User: The target is a DUF5658 domain-containing protein.

Target sequence: MDSKKRPKSLEFALTSSLADLFTTAFYMHRHEDAIWREGNRLARELVTKFGIEKGLVLEYLTFYLPSILSAYLLSKFVDRHVSKLLGKESTYCETGVMGFIGLSCLLEGAYNWFRGYELSNSNPLFSLPLMVPYLFVTFYPVYTLYKLWKGDEE

Starting binder: SLDESLARLLSLLVDVLNNDGDEDEDLAKLVPVIEQAAKIATSKVGGDDDDDIGVKDVEDVDPSTKFKLSFYSSVIKLYRASQ

Predicted complex (target, then binder):
Amino acid sequence: MDSKKRPKSLEFALTSSLADLFTTAFYMHRHEDAIWREGNRLARELVTKFGIEKGLVLEYLTFYLPSILSAYLLSKFVDRHVSKLLGKESTYCETGVMGFIGLSCLLEGAYNWFRGYELSNSNPLFSLPLMVPYLFVTFYPVYTLYKLWKGDEE
Amino acid sequence: SLDESLARLLSLLVDVLNNDGDEDEDLAKLVPVIEQAAKIATSKVGGDDDDDIGVKDVEDVDPSTKFKLSFYSSVIKLYRASQ
Repeated sequence: MDSKKRPKSLEFALTSSLADLFTTAFYMHRHEDAIWREGNRLARELVTKFGIEKGLVLEYLTFYLPSILSAYLLSKFVDRHVSKLLGKESTYCETGVMGFIGLSCLLEGAYNWFRGYELSNSNPLFSLPLMVPYLFVTFYPVYTLYKLWKGDEE
Repeated sequence: SLDESLARLLSLLVDVLNNDGDEDEDLAKLVPVIEQAAKIATSKVGGDDDDDIGVKDVEDVDPSTKFKLSFYSSVIKLYRASQ
């Protein structure tokens, strides 16, 4: 608490957003018109200009990352006011906001993964490679969520 | 130009990773990261198109992206007001 400022809440949100990045990239590689089905105009423009990997990384750095960091700052601001009112330290807003963002990213990642699987279901062998990366990536965010819950007990 | 903007963003991220243990300084390091990312996003990355917030056809963008843009813009304004 004194010198360590890397909260498990922020780690959960950031790693979950990386899972969403992976699933979106796989979806776009597996389906030719996936870029046009994506409702996000900025993602579509970036992928068209720079290719799938570079475009999605640019989208992550320009929208997902600053959104998560902004939400973190806001949650800290709110918790400082709550701490003044309660007379003790509060992390309720930080935990709730980061948890909501991380869970939302995991759900969006799963949704994109199922769309990619459904759209590329030409062969079971292709289904297995798509499932393994998602399970592997989501295992780590789920582990950080477990640690976040345990850390809040202290 | 784009490469230079990205290099600056990555440099600011390295500063964030230098955790020195001062909470106010750690939080303050996040603001330049958010500002640089928003600057790149509003310039439409490498284009001469400099739409200020990409609002000309916001309805063409999915609701979650529209919400995220509004959200982080509001948070930056709030943080600066609290300084």

Model: Every structure and outcome here comes from computational prediction, and none has been confirmed by experiment.

User: I'm worried A37D/F71A might wreck binding. Should I be?

Model: Yes, binding is predicted to worsen. On the binder, A37 in helix 2 rests against target P66, and F71 in helix 3 against target A71 and L74. The mutant has no reliable pose. Burying a charge or losing the aromatic ring could each be responsible.

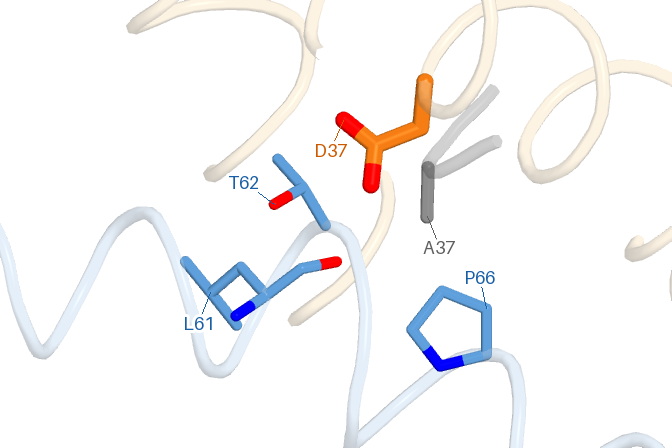
A37D near target L61, T62 and P66, with the old side chain gray, the new one orange and target residues blue. Only one of the repeated predictions is pictured each time, with dashes for its possible hydrogen bonds; a bond that most other predictions lack is treated as absent in the text.

User: Does V33W/L69Q enhance binding?

Model: No, it reduces predicted binding. Binder V33 in helix 2 touches target L69, while the binder's own L69 in helix 3 touches target F63. The mutant's placement is uncertain. Tryptophan may be too bulky or glutamine too polar.

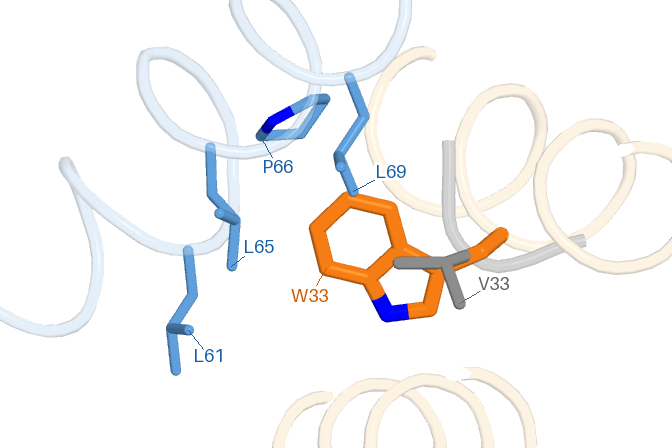
V33W near target L61, L65, P66 and L69.

User: So if I introduce V31K, does binding go down?

Model: Yes, predicted binding drops. Binder V31 in helix 2 only grazes target L73, yet the mutant finds no convincing pose. Charge may be unwelcome beside that leucine, though so faint a contact explains little.

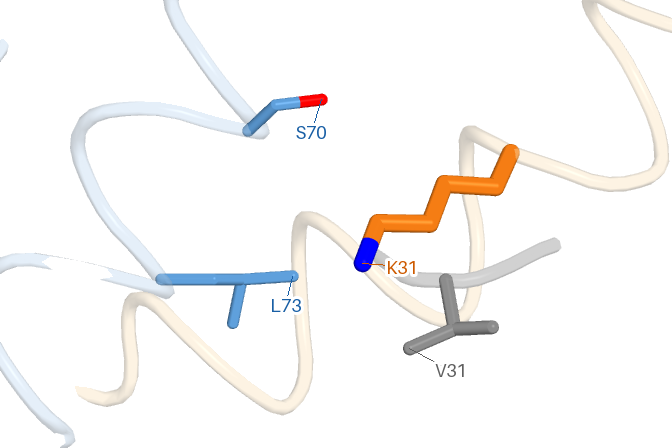
V31K overlaid on the template's pose, near target S70 and L73.

User: Should I worry about V45I/V75A?

Model: No, they seem to leave predicted binding alone. The binder's loop position 45 loses its contact with target L46, but A75 in helix 3 still reaches target S70 and L74, as valine does. Elsewhere, binder Y72 gains a hydrogen bond to target S67 and binder L69 leaves target F63. With no net gain, the starting design remains the template.

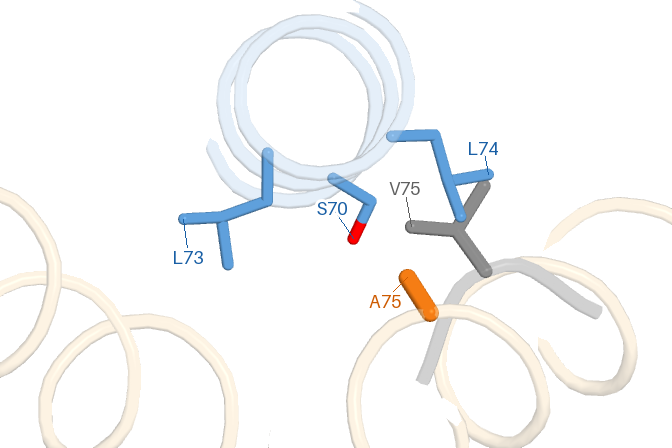
V75A near target S70, L73 and L74.

User: Does I34V improve binding?

Model: No, it weakens predicted binding. Binder I34 in helix 2 nestles among target P66, L69 and S70. Valine is just one carbon smaller, yet the complex becomes uncertain, suggesting that this spot needs filling closely.

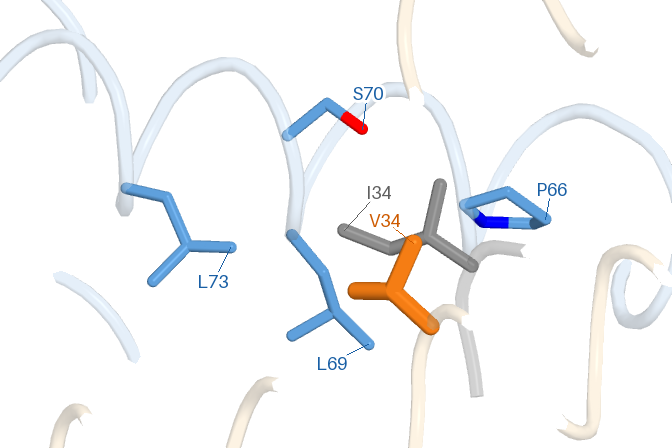
I34V near target P66, L69, S70 and L73.

User: If I introduce L2R/V31D, does binding go down?

Model: Yes, it is expected to drop. Binder L2 in helix 1 lies against target F50, and V31 skirts target L73. Both mutations put charge beside hydrophobic residues, and no dependable pose emerges. Either could be the cause.

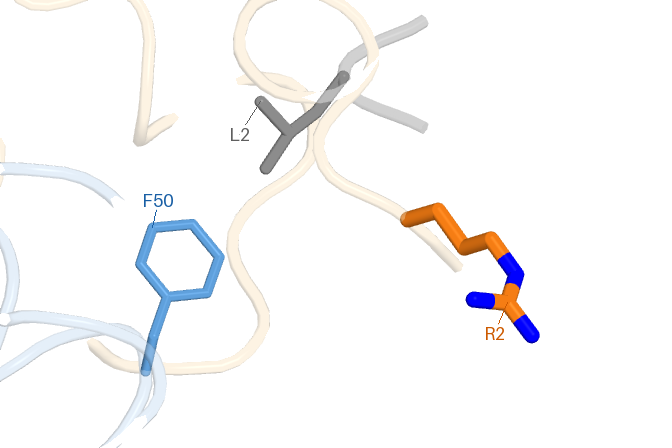
L2R overlaid on the template's pose, near target F50.

User: Might L9V/V61A wreck binding?

Model: Yes, it is predicted to suffer. Binder L9 in helix 1 meets target L61, whereas loop residue V61 only brushes target R41. The mutant cannot be placed reliably. Shortening the leucine is the likelier cause, though it isn't tested alone.

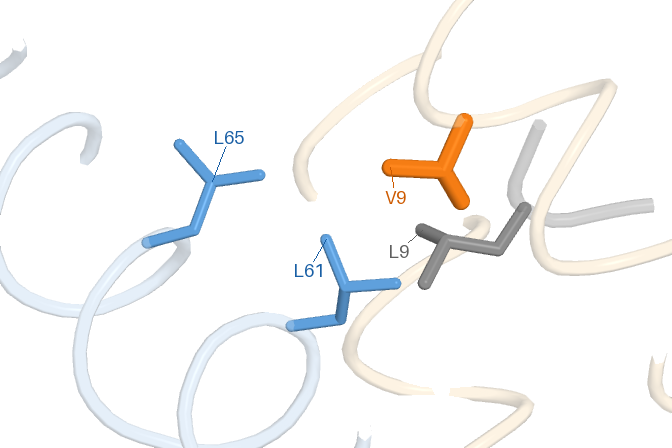
L9V near target L61 and L65.

User: Does L2V enhance binding?

Model: No, it lowers predicted binding, and the pose is doubtful. Valine keeps the position hydrophobic but may fall short of target F50. Together with the arginine mutant, this suggests that leucine's shape matters as well as its greasiness.

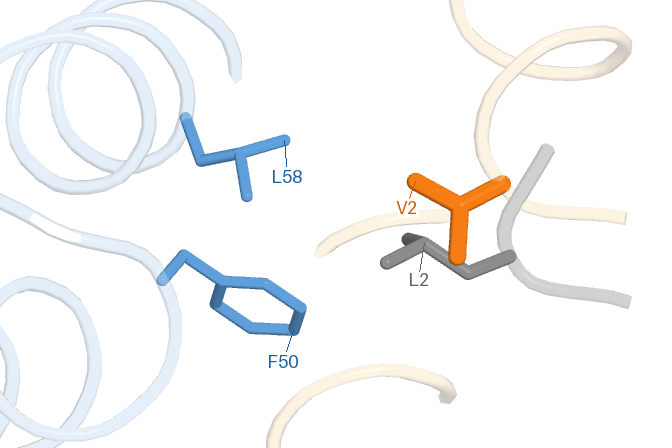
L2V near target F50 and L58.

User: So with G21E/E23V, does binding go down?

Model: Yes, the prediction is a drop, with no trustworthy pose. The backbone of binder loop residue G21 hydrogen-bonds to target K5, and E23 in helix 2 forms a salt bridge with target K76. Valine cannot make that bridge, and replacing glycine may restrict the loop.

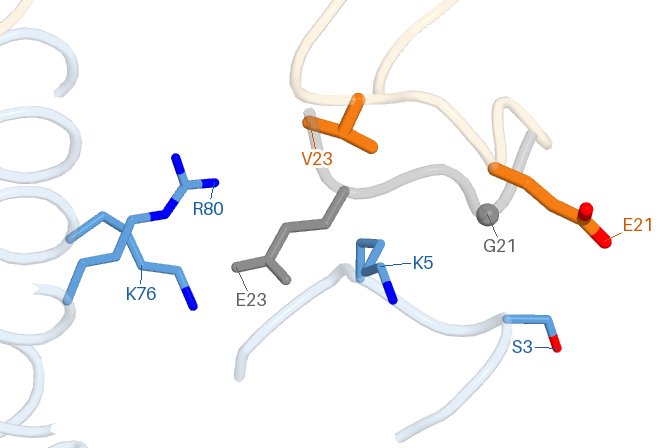
G21E/E23V overlaid on the template's pose, near target S3, K5, K76 and R80.

User: I'm worried about L30I/Y72F. Should I be?

Model: No, predicted binding is about the same, although the pose shifts. In binder helix 2, I30 keeps target L69 and L73 but trades target Y72 for S70. In helix 3, F72 keeps target S67 and trades P66 for F63. Helix 1 slides along the target, leaving F50. The changes seem to balance, and the template stays.

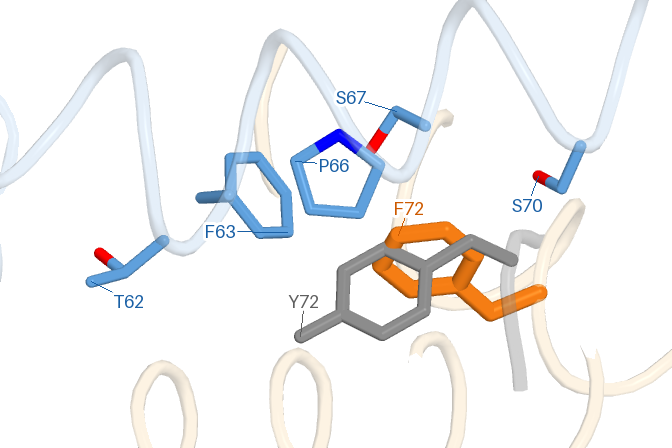
Y72F near target T62, F63, P66, S67 and S70.

User: Does L27T strengthen binding?

Model: No, it reduces modelled binding. Binder L27 in helix 2 lies against target Y72, L73 and K76. The mutant has no clear pose, probably because threonine is too short and polar to cover that patch.

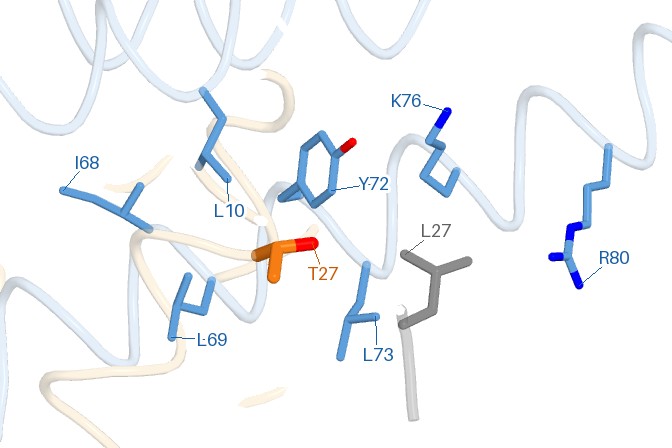
L27T overlaid on the template's pose, near target Y72, L73 and K76.

User: If I introduce E23D/V61D, does binding fall?

Model: No, it holds roughly steady in the prediction. Binder D23 pairs with target K4 instead of K76, while neighboring D22 takes over the bridge to K76. Position 61 loses its faint contact with target R41. The acidic residues seem able to cover for one another, but neither mutation is kept.

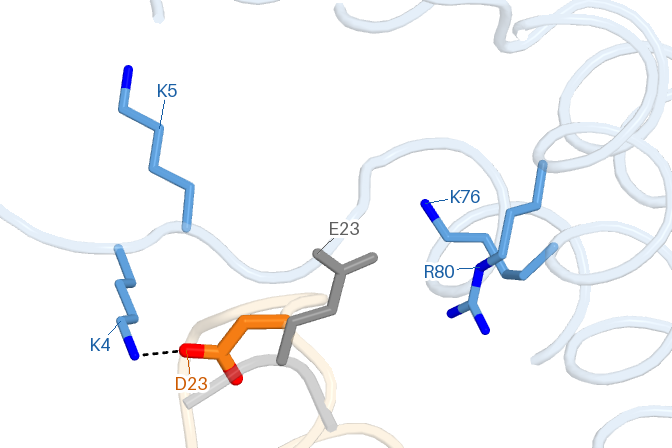
E23D near target K4, K5, K76 and R80.

User: Could K44I/L69A wreck binding?

Model: No, it looks about unchanged in the prediction. Binder loop residue K44 has no lasting target contact, whereas isoleucine reaches target L46. Meanwhile, binder position 69 lets go of target F63, and F71 of target A71. Gains and losses may cancel, so the template is still the starting design.

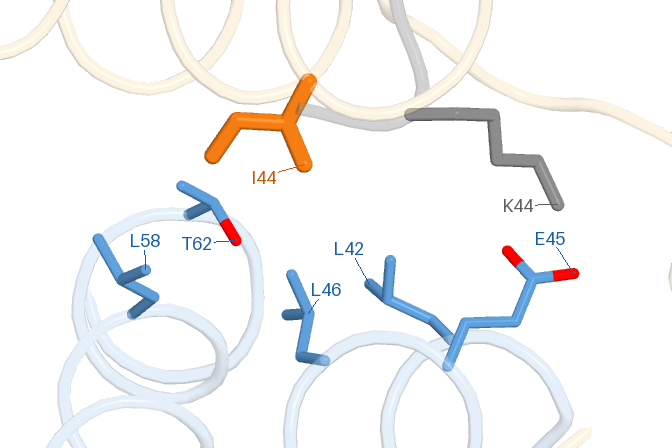
K44I near target L42, E45, L46, L58 and T62.

User: Does G21R/I40L enhance binding?

Model: No, predicted binding declines and the pose is unresolved. Binder G21 bonds to target K5 through its backbone, and I40 in helix 2 touches target T62. Both mutants replacing G21, with opposite charges, fare worse, hinting that glycine's flexibility matters. Each carries another mutation, though, and leucine may fit T62 less well.

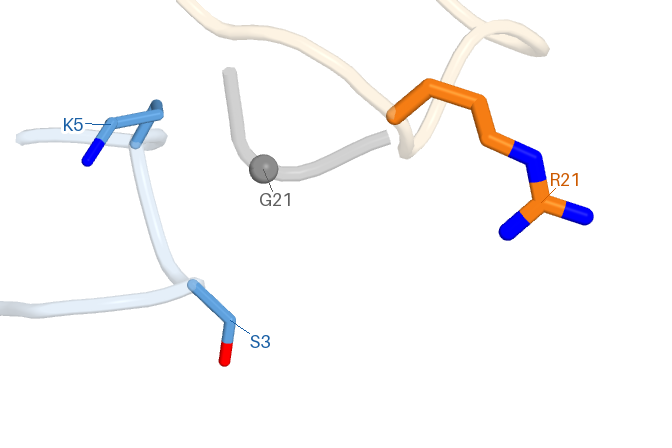
G21R overlaid on the template's pose, near target S3 and K5.

User: So if I introduce A41I, does binding go down?

Model: No, predicted binding goes up. Binder A41 in helix 2 touches target F63, while isoleucine settles against T62. In helix 3, binder K68 and Y72 gain hydrogen bonds to target S67, although binder L69 loses F63. The larger hydrophobic side chain may seat both helices better. This mutant becomes the template.

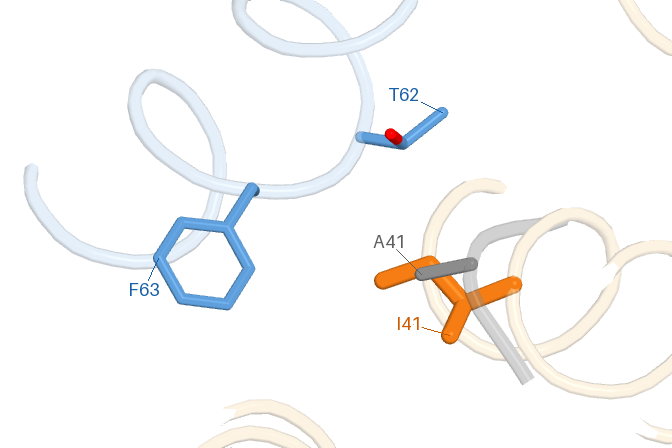
A41I near target T62 and F63.

User: Should I worry about K68R/Y72N?

Model: No, they are predicted to enhance binding greatly. Both sit in binder helix 3. R68 keeps lysine's contacts with target F63 and S67, including the S67 hydrogen bond, and adds Y64. Binder Y72 touches target P66 and S67, hydrogen-bonding to S67 and the F63 backbone. Asparagine instead touches and hydrogen-bonds to target S70. Elsewhere, the binder's D52 gains a backbone hydrogen bond with target K49.

Arginine's broad tip plausibly suits the aromatic neighbors, and compact, polar asparagine suits serine, but neither can take sole credit. Both are kept.

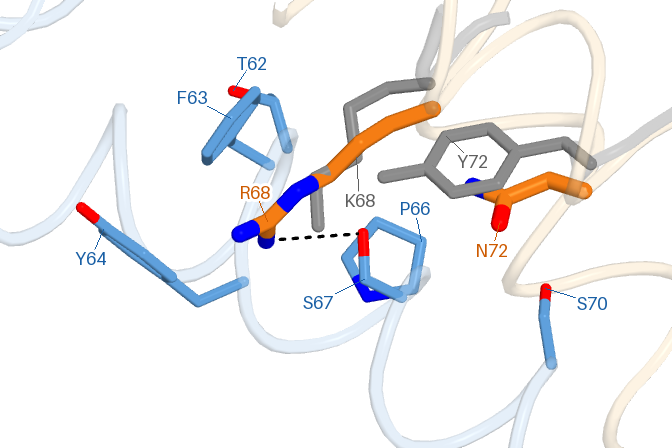
K68R/Y72N near target T62, F63, Y64, P66, S67 and S70.

User: Which design comes out best, and what does this target want?

Model: The best is A41I/K68R/Y72N, with a confidently modelled interface and far better predicted binding than the start: SLDESLARLLSLLVDVLNNDGDEDEDLAKLVPVIEQAAKIITSKVGGDDDDDIGVKDVEDVDPSTKFRLSFNSSVIKLYRASQ

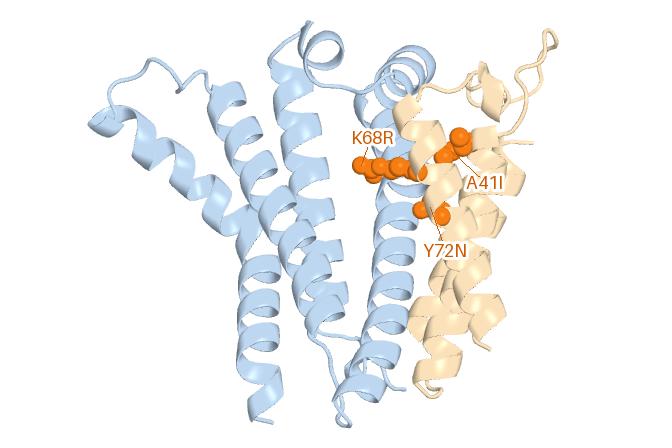
The final complex, with the target pale blue, the binder pale orange and side chains that differ from the start as orange spheres.

The predictions favor close hydrophobic packing along the target's helical surface. Binder L2, L6, L9 and L13 cover target F50, L58, L61 and L65. Binder L27, L30, V33, I34, A37, I40 and I41 follow the stretch from target T62 to K76, while F71, V75 and L78 reach target L74 and F77. Single mutations support leucine at binder positions 2 and 27, and isoleucine at 34 and 41.

They also favor polar groups in specific places: binder R68 and N72, as a pair, hydrogen-bonding to target S67 and S70, and acidic residues around binder positions 23 and 24 facing target K76 and R80.

Avoid shortening binder L2, L27 or I34, or putting charge at 31. Charge at 2 or 37, bulk at 33 and replacing G21 also look unfavorable, though that evidence comes only from paired mutations.